# Fitting a nanobody to methyltransferase-like 26

A proline, flanked by a glutamate and a second proline, marks a surface loop of methyltransferase-like 26 from the gambiae species complex. Together with nearby helices and the start of the chain, this loop forms the site for a 126-residue nanobody.

Target sequence: MNIMRRITNPAGERNKDPILDVLRRVLSKTEPNLRLLEISSGVGLHAAYFAKEFPNITFQPSEYDTTLFGSIDAYRQDVKNVEPPIFIDISKPCTDWQNEANINHTMPTGSIICSI

Starting nanobody: EVQLVESGGGLVQAGDSLRLSCTASGRIPRNYYMAWFRQAPGKEREFVSVINGYGTFTDYADSVRGRFSISADSAKNTVYLQMNSLKPEDTAVYYCAVYRGGYGYGFGEEEGYDHWGQGTQVTVSS

The two are predicted to dock like this:
Amino acid sequence: MNIMRRITNPAGERNKDPILDVLRRVLSKTEPNLRLLEISSGVGLHAAYFAKEFPNITFQPSEYDTTLFGSIDAYRQDVKNVEPPIFIDISKPCTDWQNEANINHTMPTGSIICSI
Amino acid sequence: EVQLVESGGGLVQAGDSLRLSCTASGRIPRNYYMAWFRQAPGKEREFVSVINGYGTFTDYADSVRGRFSISADSAKNTVYLQMNSLKPEDTAVYYCAVYRGGYGYGFGEEEGYDHWGQGTQVTVSS
């Protein structure tokens, strides 16, 4: 079923603020035109939540399970700086993930994050 | 600039099948959506079907679900709409459009679409 609905994730709700605290320490809020690849975005809760804090960063969600794309799209309806999800198979070499992210958009060197 | 060209429209009889094509002249990111809309005479343009560039997400308006099938050939930058069991109420100009998705608009809302084709006429006689 490929319906655009937000799927709830209680674990993601519990850990979103601790993860955001880390991102505040390691990501620039002022450098323009940054892009961040999120590996295994799940239901899309985190990318949409973090994108509100970092309007200077374009978030690229990804998932192996394409049945989650509708949920990711539903969560990102609230923000301008989250791209539509892409398919990534994390069992493949990291260069394949980077190539998939780059096929659709130009990604600056050093902007790829290979883990959740 | 992306330009979209629809083809495959025509005059058919009720119960017939028809296959529409929409070819893009520019690069469309694979994670963007392509959709079909249609507009019958005197009516507002309405959503028909949507697919992402991976071919892994599809959706349909209730009026066509089970009769129409959307598919994509990303190597050809082409999206297809297979229309089976056509009815006179399917008579319309069919438009192809590109949708980034997300902020502000769902895929059923024409305001969210960045680029549109010129349309192809489908006429279904009884």

Nothing here is measured: the structures are predictions, and each effect comes from comparing modelled interfaces. Numbering is sequential along each chain, not by an antibody scheme. Each step mutates the incumbent, the best design so far, and is judged against it. All mutations are in the nanobody, whose binding loops are CDR1, CDR2 and CDR3.

## The edges of the site

Step 1 introduces R30Y/G102R. In CDR1, R30 forms a salt bridge with target E100 and a backbone hydrogen bond to target N104, while G102 in CDR3 grazes target D73, R76 and Q77. The pair is predicted to weaken binding and is dropped. No reliable pose emerges. Losing the salt bridge or placing an arginine near target R76 could be responsible.

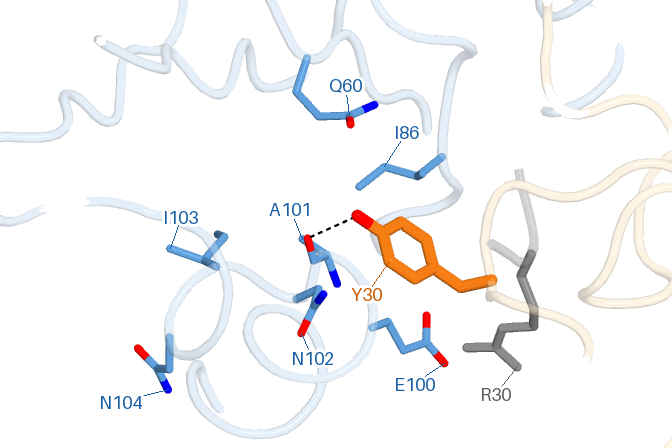
R30Y near target E100, I103 and N104, with the old side chain gray, the new one orange and target residues blue. In every panel, a dashed line is a polar contact in that particular model; some don't hold up in repeat predictions, and the text doesn't count them.

Step 2 tries F57L/Y103G. F57 in CDR2 rests on target N2, and Y103 in CDR3 lies against target D78, V79 and K80. The change is predicted to boost binding greatly, and this design becomes the incumbent. L57 now packs on target F69, and G103 makes a backbone-to-backbone hydrogen bond with target Q77. The nanobody's F47 and D59 also engage the target's first residues. Smaller side chains may let both loops settle closer, though neither mutation can be credited separately.

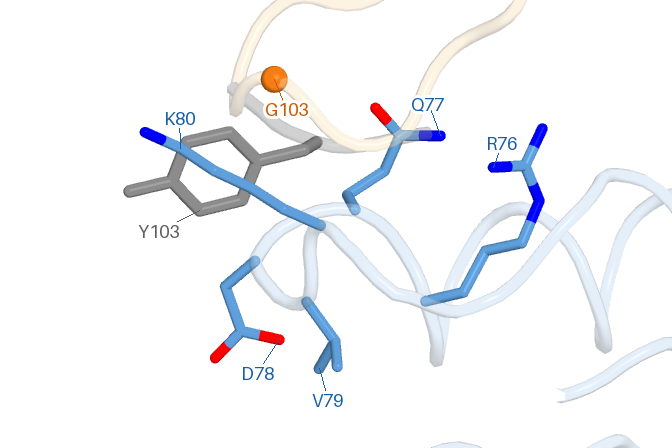
Y103G beside target R76 through K80.

## Around the target's proline loop

Step 3 combines R100S/G108T in CDR3. R100 forms a salt bridge with target E83, packs on P84 and hydrogen-bonds to the backbone of K80 and V82. Its own backbone bonds to target R76, despite the like charges nearby. G108 only brushes target M1. These mutations are expected to hurt badly and are rejected. The model cannot place the nanobody with confidence, plausibly because serine lacks arginine's reach and charge, although T108 may contribute.

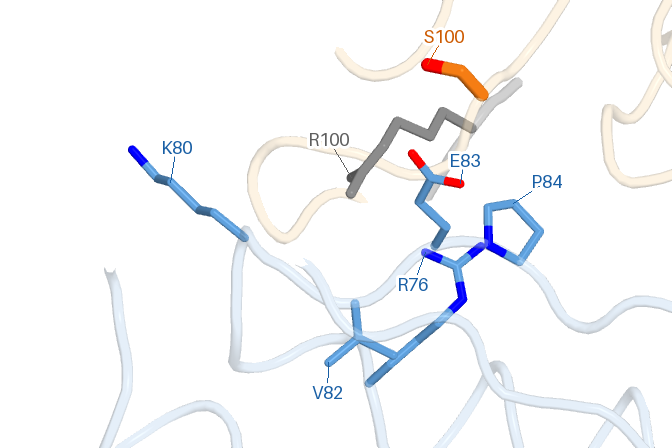
R100S with target R76, K80, V82, E83 and P84.

Step 4 makes R30P/N31T in CDR1. Here R30 bonds through its backbone to target N104, while N31 hydrogen-bonds to the backbone of target P84 and packs on P84 and I86. Binding is predicted to diminish sharply, so the incumbent stays. P30 scarcely reaches target N104, and T31 lies on target P85 and I86 without the hydrogen bond. The nanobody's Y54 also loses target I86 and E100, suggesting that the disturbance spreads to CDR2.

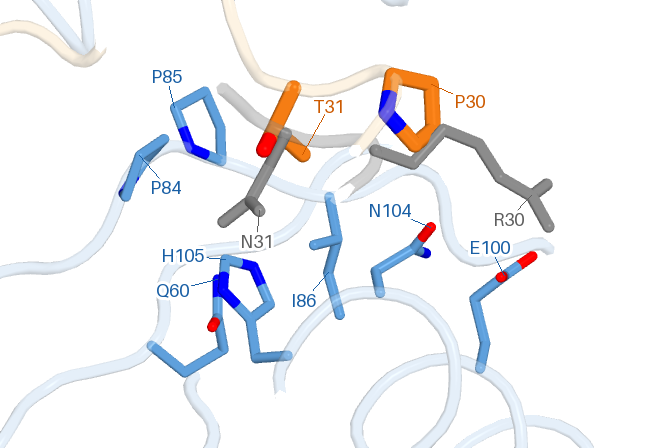
N31T and R30P near target P84, P85, I86 and N104.

## The target's Q77 and the supporting loops

Step 5 places G102P/G103L in CDR3. G102 skims target R76, Q77, V79 and K80, and G103 pairs with the backbone of Q77. The combination is predicted to weaken binding severely and is discarded. No dependable pose is found. Proline restricts the backbone and cannot donate a hydrogen bond, which may be costly in this close-fitting turn, but leucine's share is unknown.

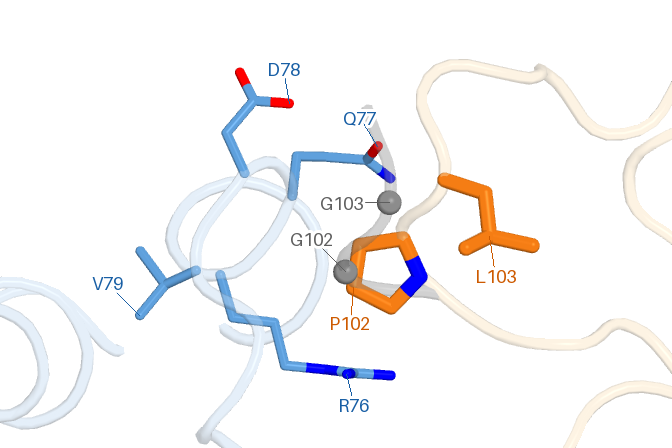
G103L and G102P beside target R76 through V79.

Step 6 tests Y99E, at a CDR3 tyrosine that packs on target M4. This mutation is expected to hurt considerably and is not kept. The pose becomes uncertain. Glutamate may be a poor substitute for a ring lying against methionine, though no new contacts are available to confirm this.

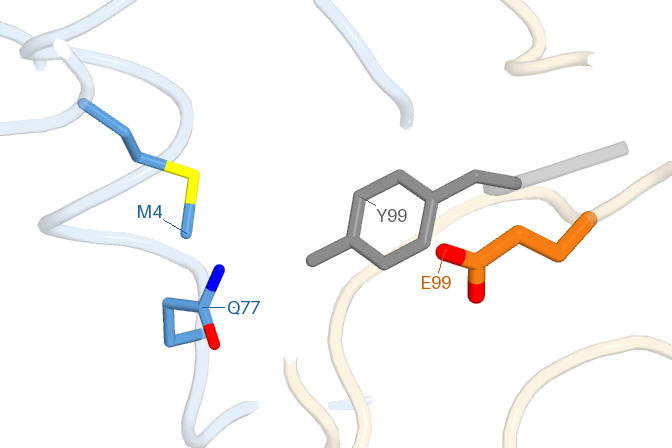
Y99E with target M4 and Q77.

Step 7 pairs M34R/T58A. M34 in CDR1 has no steady target contact, and T58 in CDR2 just reaches target I3. Together they are predicted to strengthen binding, and both pass into the new incumbent. Neither position gains a contact. Instead, the nanobody's R27 meets target H105 and its Y32 hydrogen-bonds to target E83, while F47 leaves target M1. The benefit seems indirect, perhaps through loop positioning.

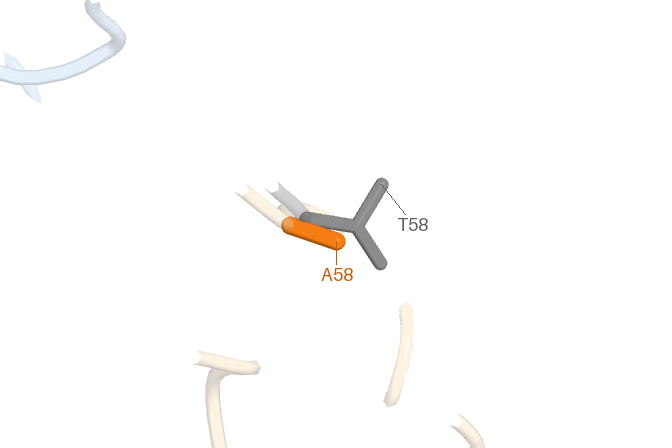
Close-up of T58A, with no target residue near enough to draw.

Step 8 introduces Y99D/G106S in CDR3. Y99 now hydrogen-bonds to target Q77, and G106 lightly touches target M4 and Q77. Predicted binding is essentially unchanged, and the incumbent stands. D99 grazes target R76 and P84, and S106 grazes Q77. The nanobody's R100 loses its bonds to target R76 and K80, but new packing by Y32, Y33 and T56 may compensate. Negative charge alone therefore seems not to explain Y99E, although both the background and the accompanying mutation differ here.

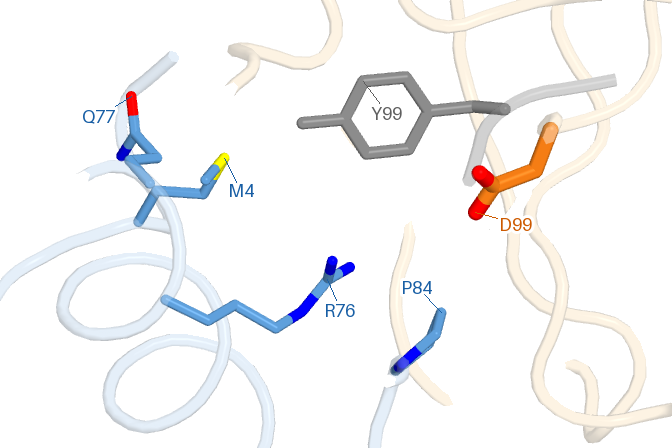
Y99D with target M4, R76, Q77 and P84.

Step 9 makes G103H, where the glycine pairs with the backbones of target Q77 and V79. The mutation is expected neither to help nor to hurt, and glycine stays. H103 keeps the bond to target Q77, though the one to V79 and a few elsewhere disappear. A backbone contact can apparently survive a larger side chain here, so small size alone is unlikely to explain step 2.

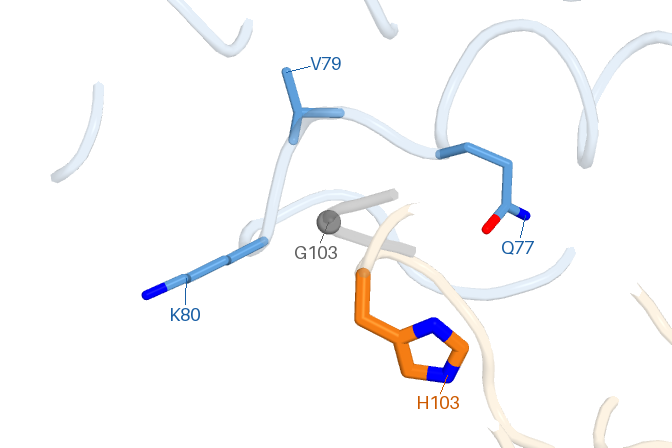
G103H beside target Q77, V79 and K80.

Step 10 tries N31D/G104A. N31 hydrogen-bonds to target P84 and N104 and packs on P84 and I86, while G104 pairs with the backbone of target Q77. The pair is predicted to diminish binding markedly and is set aside. It yields no trustworthy pose. Aspartate cannot donate asparagine's hydrogen bond to a backbone carbonyl, and alanine may strain the CDR3 turn. Either could account for the loss.

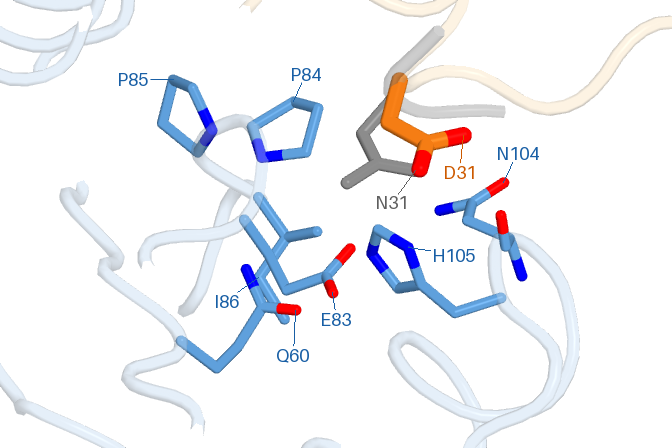
N31D near target E83, P84, I86 and N104.

## The aromatic patch and its surroundings

Step 11 combines Y33R/L57F. Y33 in CDR1 both packs on and hydrogen-bonds to target D73, and L57 rests on target F69. This is expected to hurt, and the incumbent remains. R33 forms a salt bridge with target D73, but F57 finds no steady partner, and the nanobody's F107 loses target I3. The new charge pair apparently does not repay the lost packing.

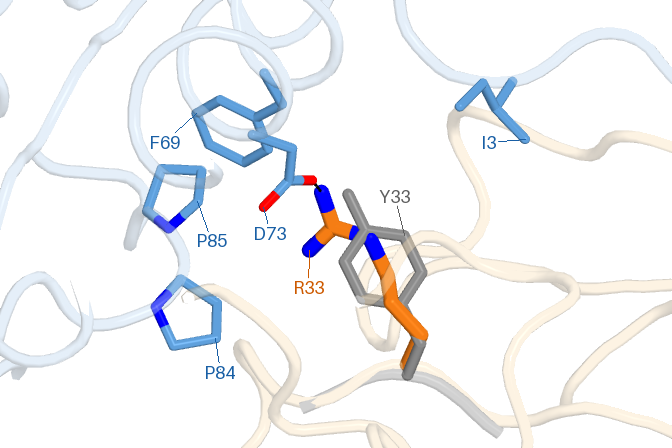
Y33R with target F69, D73 and P84.

Step 12 makes Y54V/Y99K. Y54 in CDR2 packs on target F69, I86 and F87 and hydrogen-bonds to E100 and the backbone of F87. Y99 bonds to target Q77. Binding is predicted to weaken greatly, so neither mutation is retained. V54 keeps only target F69, and K99 has no lasting contact. Valine is probably too short to span the hydrophobic patch, though lysine may add to the cost.

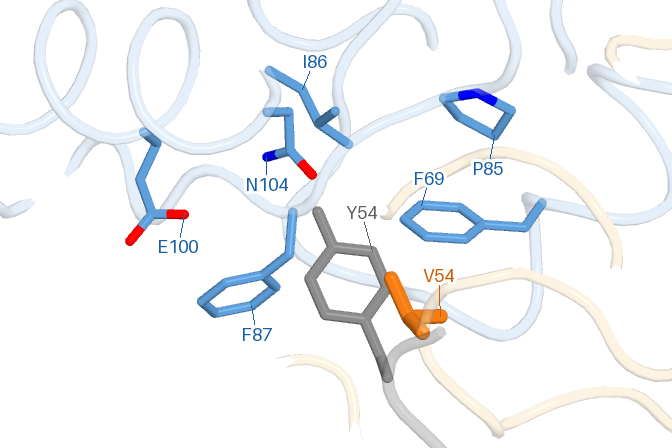
Y54V facing target F69, I86, F87 and E100.

Step 13 tests D114V, at a CDR3 position without steady target contact. It is predicted to boost binding and joins the incumbent. V114 also stays clear of the target, but the nanobody's F47 regains target M1 and its G104 adds a hydrogen bond to target Q77. Removing the charge may alter how CDR3 sits, although the contacts do not reveal how.

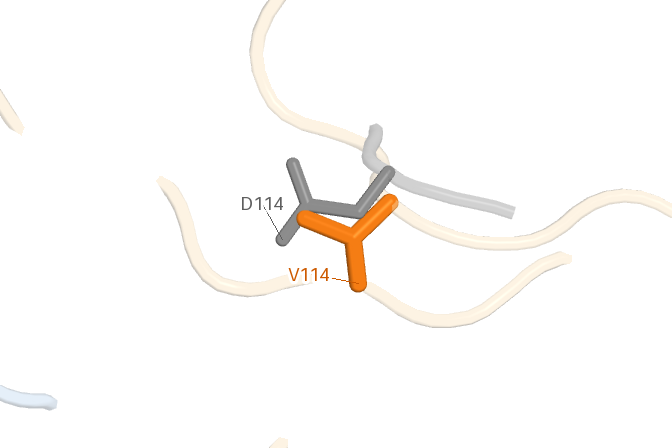
Close-up of D114V, with no target residue within drawing range.

## The target's N104 and the far side of the site

Step 14 makes R30P alone. In this incumbent, R30 has a salt bridge to target E100 and a backbone bond to N104. No appreciable change in binding is predicted, and arginine is retained. P30 packs on target I103 instead. The salt bridge thus looks dispensable, and suspicion for step 4 shifts toward N31T, with the caution that the background has changed.

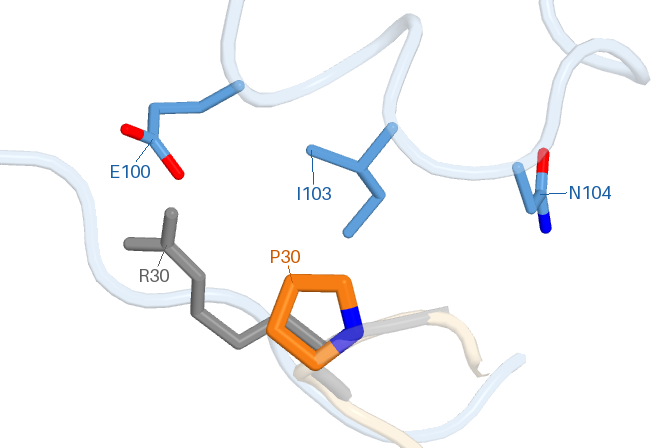
R30P with target E100, I103 and N104.

Step 15 introduces P29I/G104V. P29 in CDR1 packs on target N104, and G104 bonds through its backbone to target Q77. The pair is expected to hurt substantially and is rejected. I29 keeps the packing and adds a backbone bond to target N104, while V104 retains the backbone pairing with Q77. Across the interface, however, the nanobody's T56 and D59 lose bonds to target T66 and I3. Local gains may come at the expense of CDR2's fit.

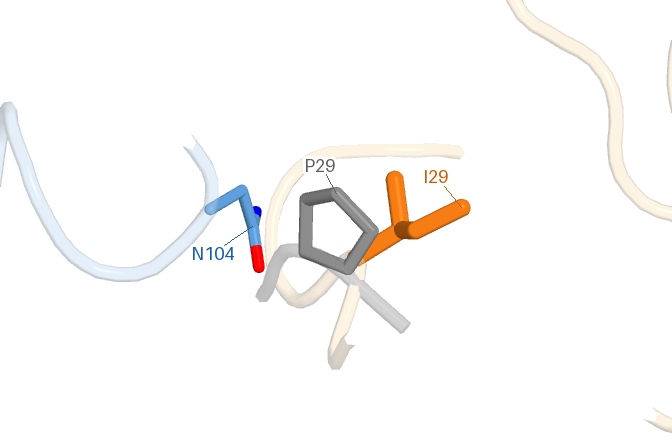
P29I beside target N104.

Step 16 tries Y54L, replacing the ring that covers target F69, I86 and F87 and bonds to the backbone of F87. Leucine is predicted to diminish binding, so tyrosine stays. L54 packs on target T66 and F69 but misses I86 and F87. As with valine, hydrophobicity seems insufficient without tyrosine's reach and hydroxyl group.

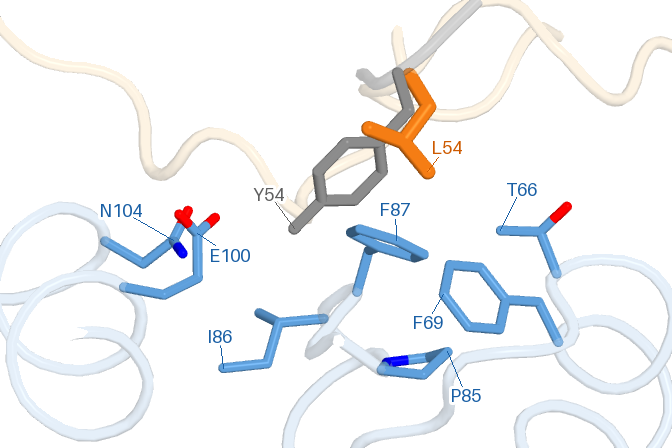
Y54L facing target T66, F69, I86 and F87.

Step 17 combines D59L/G102T. D59 in CDR2 packs on target M1, N2 and I3 and hydrogen-bonds to the backbone of N2 and I3. G102 brushes target R76, Q77 and V79. The mutations are predicted to weaken binding and are dropped. The pose shifts, leaving L59 on target I3 and M4, T102 grazing target E83, and the nanobody's N31 detached from target P84. Leucine cannot replace aspartate's hydrogen bonds, which may release the pose, though threonine could also displace it.

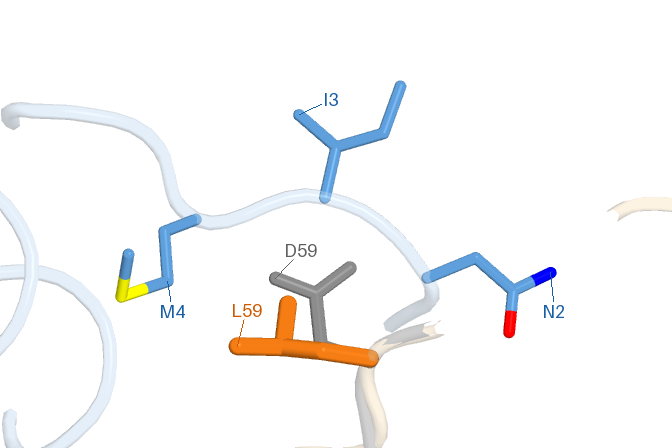
D59L near target N2, I3 and M4, with the old binder laid onto the new pose.

## The complete interface

The best design is the incumbent from step 13, carrying M34R/F57L/T58A/Y103G/D114V. Its modelled interface is confident, and it is predicted to bind far more strongly than the starting nanobody.

Final nanobody: EVQLVESGGGLVQAGDSLRLSCTASGRIPRNYYRAWFRQAPGKEREFVSVINGYGTLADYADSVRGRFSISADSAKNTVYLQMNSLKPEDTAVYYCAVYRGGGGYGFGEEEGYVHWGQGTQVTVSS

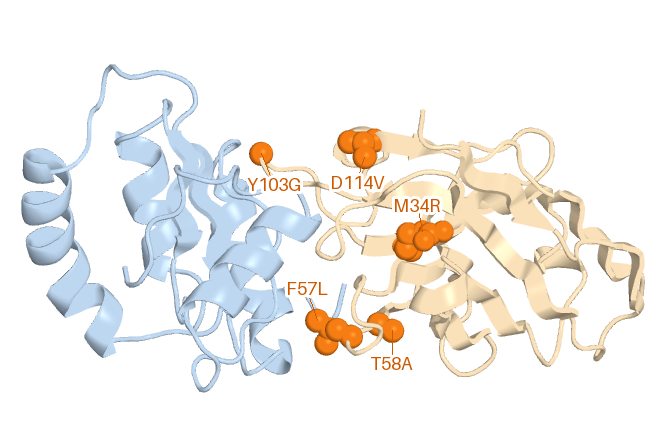
The final complex, with the target pale blue, the nanobody pale orange and side chains that differ from the start as orange spheres.

The predictions favor a tyrosine at nanobody position 54 to span target F69, I86 and F87. They also favor a hydrogen-bond donor, N31, against target P84, a long positive side chain, R100, at target E83, and a polar acceptor, D59, along the target's first residues. Y33 against target D73 and leucine at position 57 belong to the preferred combination. Apart from Y54, these preferences rest on paired mutations.

Along target Q77 and V79, the models favor CDR3 backbone hydrogen bonds. Every pair that replaces the nanobody's G102 or G104 fares worse, whereas position 103 accepts histidine and position 30 accepts proline. Away from direct contact, V114 and the R34/A58 pair are expected to help. The changes to avoid, by these predictions, are aliphatic residues at 54, glutamate at 99, bulk at 102 and 104, and trading established packing or backbone bonds for a new local contact.